Biochemist: The target is a carrier domain-containing protein from Bacteroidota: MKKKEFLERFQEELEIEETEIKFKTVIKNLDEWDSMGAMILISFVTNEFNVTLNAEDINSLTTIQSLIERIGLEKFN

The starting binder is this nanobody: QLQLVESGGGLVQAGGSMRLSCAASRNIINYDLGWHRQAPGKQRELVAKIMFGLIFYADSVKGRFTISRDNTKNTVYLQMNSLKVEDTAVYYCAARDSGTRERYWGQGTQVTVSS

Structure prediction before any mutation:
Amino acid sequence: MKKKEFLERFQEELEIEETEIKFKTVIKNLDEWDSMGAMILISFVTNEFNVTLNAEDINSLTTIQSLIERIGLEKFN
Amino acid sequence: QLQLVESGGGLVQAGGSMRLSCAASRNIINYDLGWHRQAPGKQRELVAKIMFGLIFYADSVKGRFTISRDNTKNTVYLQMNSLKVEDTAVYYCAARDSGTRERYWGQGTQVTVSS
């Protein structure tokens, strides 16, 4: 998956409707970032990349770019 | 239906402290909880939230404000220290059902920080 495709999939999975999403977007500032959003993100990342995000990973997230780096840059095309 | 009632707002001098409380009408264990604020002429913004045991603060309040919850009292708190004039706003307690995402708001409490 390309990094730009990840932005689109991230927005779709979390159902972010009215906010323009960029790599520098701070995840925790999103209105859609709630308990359900966190569980959806964990499942999405596990299913797509075979990477498991734990509670410490979720707590340390900042931008969508930081999430891409936590997944591993080598897992993107 | 979840009802939320804020209290503890008022007038305070810059550099002072204030504690807001939000009483819920029922058990809050399965809710994401937070505080938002709206200054005159501005959009409502997130101040702090609790999701499970994860806590988030807006950059503008980090290190000065503390959100907490007491599930036995069905109450959410916002401790505000080192208050600035820029913190002047109506503060709203918010809850979101963790399963349905239905959102509930309190009526708001005015916080005014004078220089």

Structural biologist: The structures and binding changes we discuss are all computational predictions, not experimental observations.

Biochemist: What happens with Phe52Gly, in the binder's CDR2?

Structural biologist: Phe52 rests against the target's Ser35 and Met39. Removing its ring is predicted to be harmless, but brings no gain, so the starting design stays. Glycine only grazes Ser35, while binder Lys49 gains a hydrogen bond to the backbone of target Lys28, which may offset the lost packing.

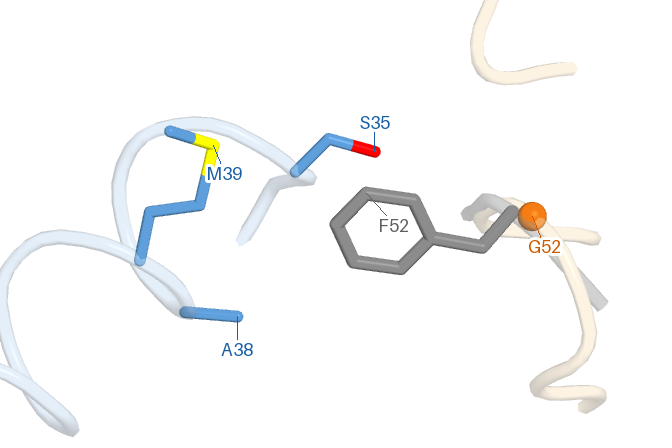
Phe52Gly, with the old side chain in gray, the new residue in orange and target Ser35, Ala38 and Met39 in blue. In every panel, a dashed line is a polar contact in that particular model; the text follows the consensus of the predictions, so the two can differ.

Biochemist: What about Ser98Gln + Gly99Ile, in CDR3?

Structural biologist: Ser98 lightly touches target Ser35 and Met36, and Gly99 just reaches Met36. The pair is expected to help, making this the best design so far. Gln98 packs against Ser35, Ile99 still only brushes Met36, and binder Arg101 loses its packing against target Asp34. The closer fit at Ser35 may contribute, but neither mutation can be credited alone.

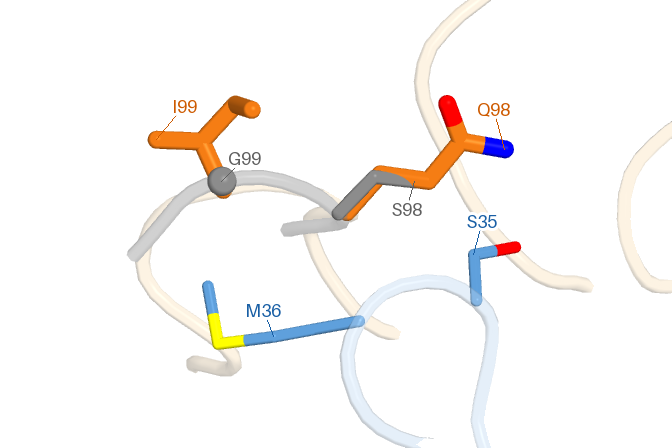
Ser98Gln + Gly99Ile beside target Ser35 and Met36.

Biochemist: With that pair carried forward, what does Arg101Leu do?

Structural biologist: Arg101, in CDR3, forms a salt bridge with target Asp34, hydrogen-bonds to the backbone of Glu32 and lies against Met36. Leucine is predicted to be very harmful and is dropped. No reliable pose emerges, but leucine has neither the charge nor the side-chain hydrogen-bond donors that this acidic patch seems to need.

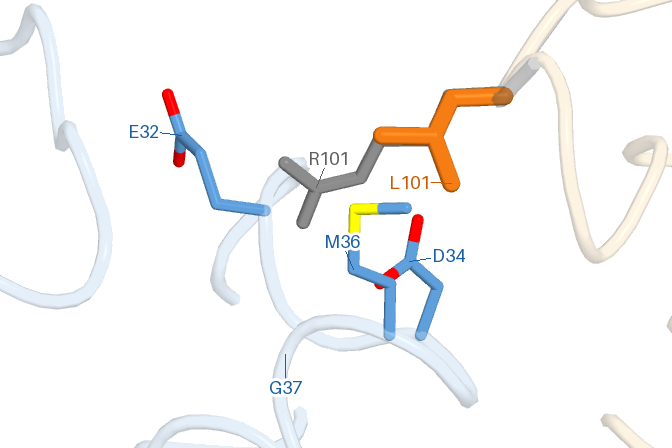
Arg101Leu laid onto the earlier design's pose, with target Glu32, Asp34, Met36 and Gly37.

Biochemist: And Arg103Tyr, further along CDR3?

Structural biologist: Arg103 makes a salt bridge with target Asp31. The swap is predicted to be neutral, so arginine stays. Tyrosine hydrogen-bonds to the same aspartate, suggesting that a positive charge is dispensable here.

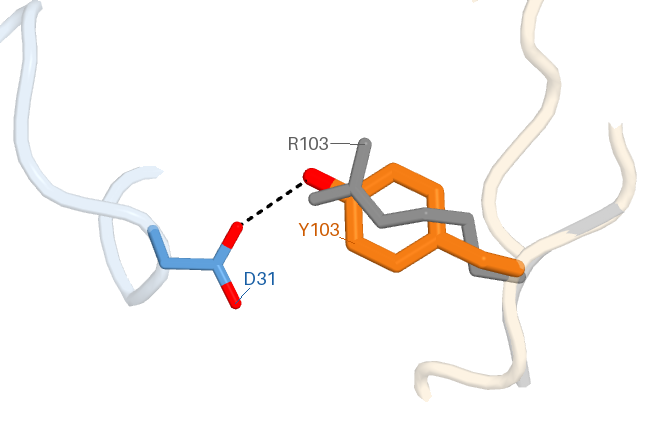
Arg103Tyr next to target Asp31.

Biochemist: How does Gln98Leu fare?

Structural biologist: Gln98 sits against target Ser35. Leucine is expected to hurt, and glutamine is retained. The binder cannot be placed with confidence, so there are no contacts to tell us whether the altered shape or the lost amide is responsible.

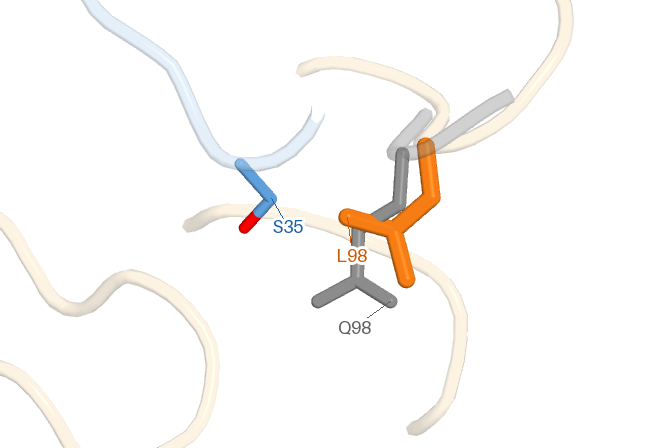
Gln98Leu near target Ser35.

Biochemist: What about combining Arg96Leu + Ile99Asn in CDR3?

Structural biologist: Arg96 forms salt bridges with target Asp31 and Asp34, hydrogen-bonds to the Asp31 backbone and packs against Asp34. Ile99 skims target Met36. Together the mutations are expected to hurt badly, and neither is kept. The pose is uncertain. Losing the charge that pairs with both aspartates is a plausible cause, though this design cannot separate the two changes.

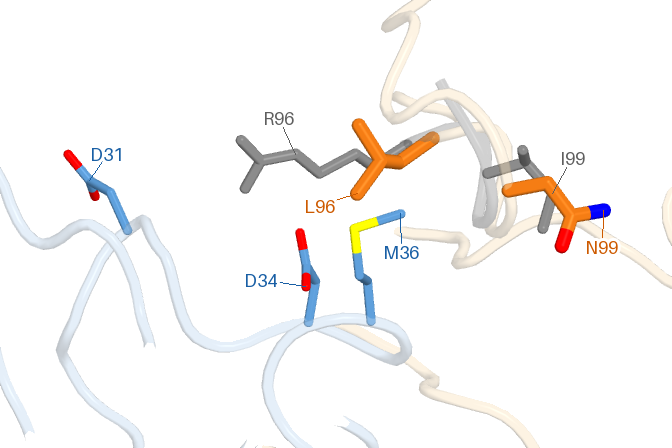
Arg96Leu + Ile99Asn with target Asp31, Asp34 and Met36.

Biochemist: What does Gln98Asn do?

Structural biologist: It shortens the side chain that meets target Ser35 while keeping the amide. That is predicted to be harmful, so Gln98 stays. Asparagine makes only glancing contact with Ser35 and Met36, and the binder's framework residue Asp59 loses its salt bridge to target Lys28. Asparagine probably fits this surface less snugly.

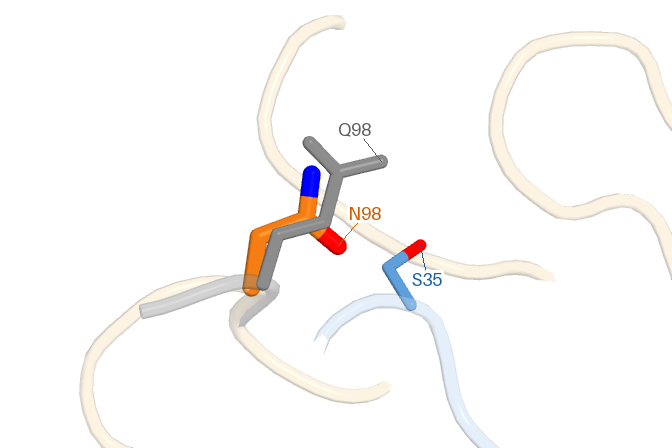
Gln98Asn beside target Ser35.

Biochemist: And Arg96His?

Structural biologist: This replaces only the arginine that bridges target Asp31 and Asp34. It is expected to hurt and is set aside. Histidine scarcely reaches either aspartate, and binder Gln98 loses its packing against target Ser35. Binder Lys49 gains a hydrogen bond to the target's Lys28 backbone, and binder Arg103 packs against Asp31, but these apparently cannot make up for a shorter, mostly uncharged side chain.

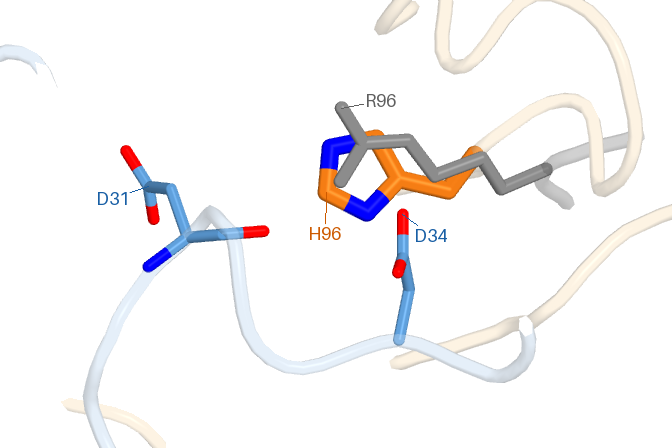
Arg96His with target Asp31 and Asp34.

Biochemist: Back in CDR2, how does Phe56Tyr do?

Structural biologist: Phe56 leans on target Lys28 and Asn59. Adding a hydroxyl is predicted to be harmless, without displacing the best design so far. Tyrosine packs against target Lys28 and Asn29. Binder Lys49 gains a hydrogen bond to the Lys28 backbone, while binder Tyr57 loses its backbone hydrogen bond to that lysine and binder Asp59 its salt bridge. The gains and losses may roughly cancel.

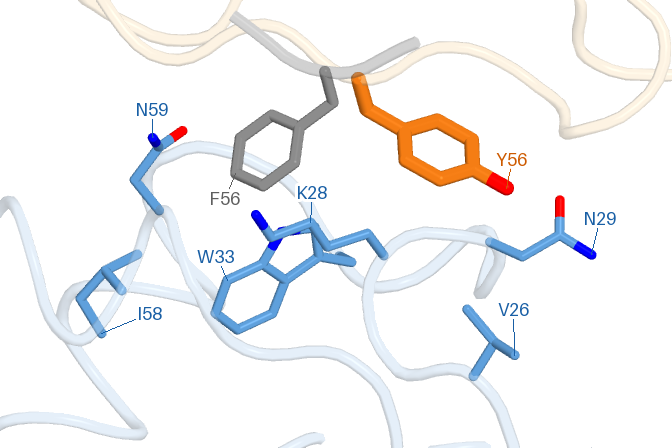
Phe56Tyr among target Val26, Lys28, Asn29, Trp33, Ile58 and Asn59.

Biochemist: What happens with Arg101Tyr?

Structural biologist: Arg101 engages target Asp34, Met36 and the Glu32 backbone. Tyrosine is expected to hurt severely, so arginine remains. There is no dependable pose to inspect, but a neutral hydroxyl on a rigid ring is probably a poor substitute for a flexible, charged side chain.

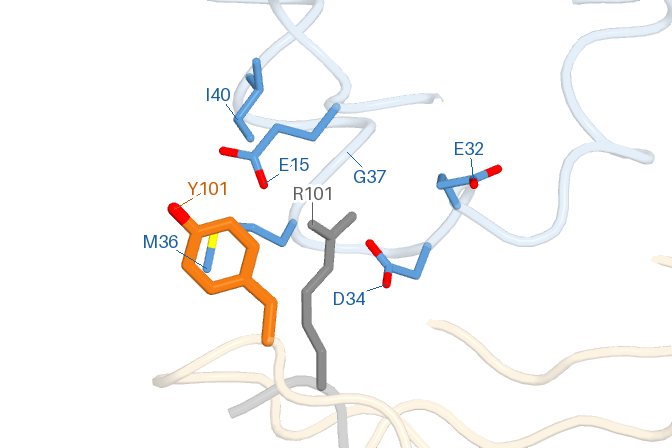
Arg101Tyr with nearby target residues including Glu32, Asp34 and Met36.

Biochemist: And Arg101Phe?

Structural biologist: The same contacts with target Glu32, Asp34 and Met36 are at stake. Phenylalanine is predicted to be very harmful and is also discarded. Again the pose is unresolved. A ring could in principle pack against methionine, so the missing polar interactions are the likelier problem.

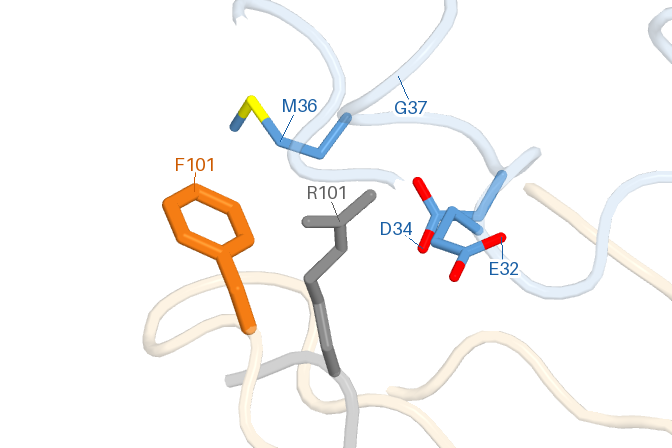
Arg101Phe beside target Glu32, Asp34, Met36 and Gly37.

Biochemist: What about Ile55Ala, in CDR2?

Structural biologist: Ile55 has only a faint contact with target Asn59. Alanine is predicted to be helpful and joins the best design so far. Its own contact is just as faint, but binder Phe52 trades packing against target Ser35 for a hydrogen bond from its backbone, and now reaches target Ile42. The effect may be indirect, with the smaller residue letting the loop settle differently.

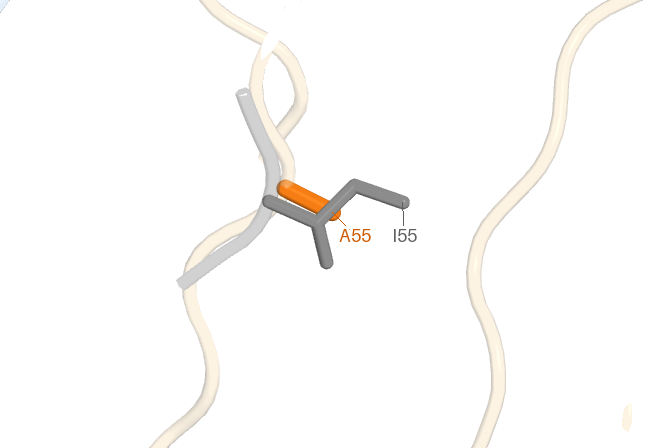
Ile55Ala, with no target residue close enough to be drawn.

Biochemist: On that background, what does Gln98Ile do?

Structural biologist: Gln98 still lies against target Ser35. Isoleucine is expected to help, and it is carried forward. It also packs against Ser35, and binder Lys62 no longer sits close to the like charge of target Lys28. Hydrophobicity alone is an unlikely explanation, given leucine's result on the earlier background. Isoleucine's branching near the backbone may suit this loop, though the contacts do not establish that.

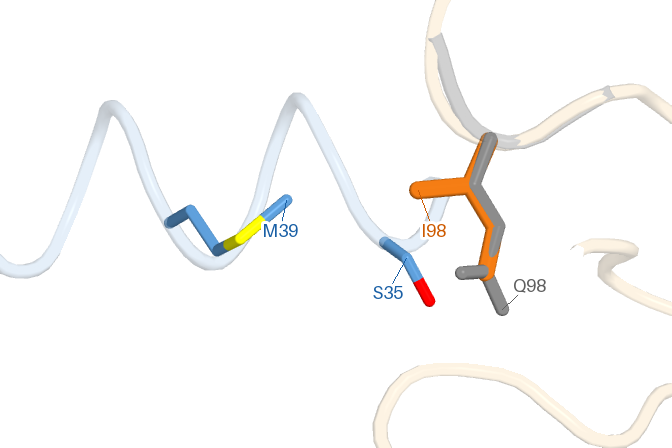
Gln98Ile with target Ser35 and Met39.

Biochemist: How does Arg103Glu fare?

Structural biologist: It reverses the charge of the residue paired with target Asp31. The mutation is predicted to make essentially no difference, and Arg103 stays. Glutamate puts a negative charge near the aspartate, which would ordinarily be unfavorable. Together with the tyrosine result, this suggests that the salt bridge contributes little.

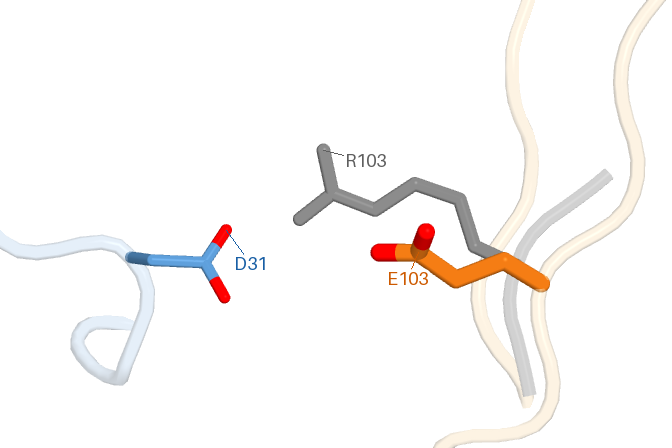
Arg103Glu next to target Asp31.

Biochemist: What about Phe52Gly + Arg101Tyr?

Structural biologist: Phe52 now nestles among target Ala38, Met39, Ile42 and Ile58, with its backbone bonded to Ser35. Arg101 still holds target Glu32, Asp34 and Met36. The combination is expected to hurt greatly and is not kept. It yields no trustworthy pose. Arg101Tyr could account for the loss, given its effect alone, so this says little about Phe52.

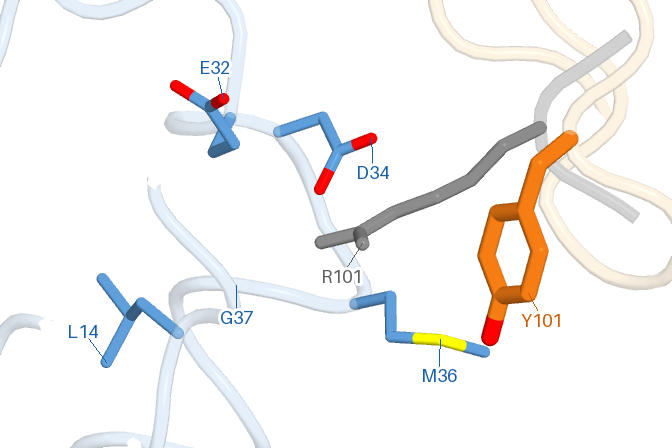
Arg101Tyr laid onto the earlier design's pose, with target Leu14, Glu32, Asp34, Met36 and Gly37.

Biochemist: And Asp32Thr, in CDR1?

Structural biologist: Binder Asp32 packs against target Ser35 and hydrogen-bonds to both its side chain and its backbone, while lying near the like charge of target Asp34. Threonine is predicted to be harmful, so aspartate stays. The binder adopts a different pose, in which Thr32 has no consistent target contact. The bonds to Ser35 probably outweigh any repulsion and help orient the binder.

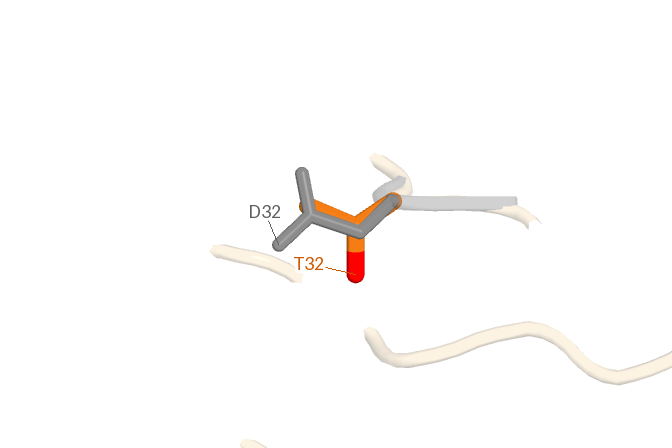
Asp32Thr, with the old binder laid onto the new pose and no target residue close enough to be drawn.

Biochemist: Which design is best overall?

Structural biologist: The one carrying Ile55Ala + Ser98Ile + Gly99Ile relative to the start. Together these are expected to help greatly, although confidence in the predicted interface is only moderate. Its sequence is: QLQLVESGGGLVQAGGSMRLSCAASRNIINYDLGWHRQAPGKQRELVAKIMFGLAFYADSVKGRFTISRDNTKNTVYLQMNSLKVEDTAVYYCAARDIITRERYWGQGTQVTVSS

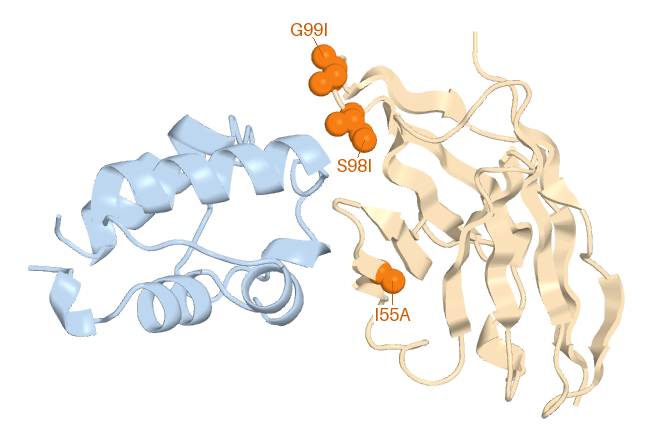
The final complex, with the target in pale blue, the binder in pale orange and side chains that differ from the start as orange spheres.

Biochemist: So what does this target want from a binder?

Structural biologist: The predictions favor arginines at binder positions 96 and 101, reaching the target's acidic loop from Asp31 to Asp34 with both salt bridges and hydrogen bonds to its backbone. Around target Ser35, they favor a hydrogen-bonding aspartate at binder position 32 and isoleucine at 98.

In CDR2, they prefer a small alanine to isoleucine at 55. Binder Phe52 covers the hydrophobic patch around target Met39 and Ile42, although its ring appears dispensable in the starting design. Binder Lys49, Met51, Leu54, Tyr57 and Asp59 add contacts whose importance is untested, and Ile99's own contribution is unknown. Position 56 accepts phenylalanine or tyrosine, and 103 tolerates even a reversed charge.

The changes predicted to weaken binding are threonine at 32, histidine at 96, leucine or asparagine at 98 and, most strongly, Arg96Leu + Ile99Asn or a leucine, phenylalanine or tyrosine in place of Arg101.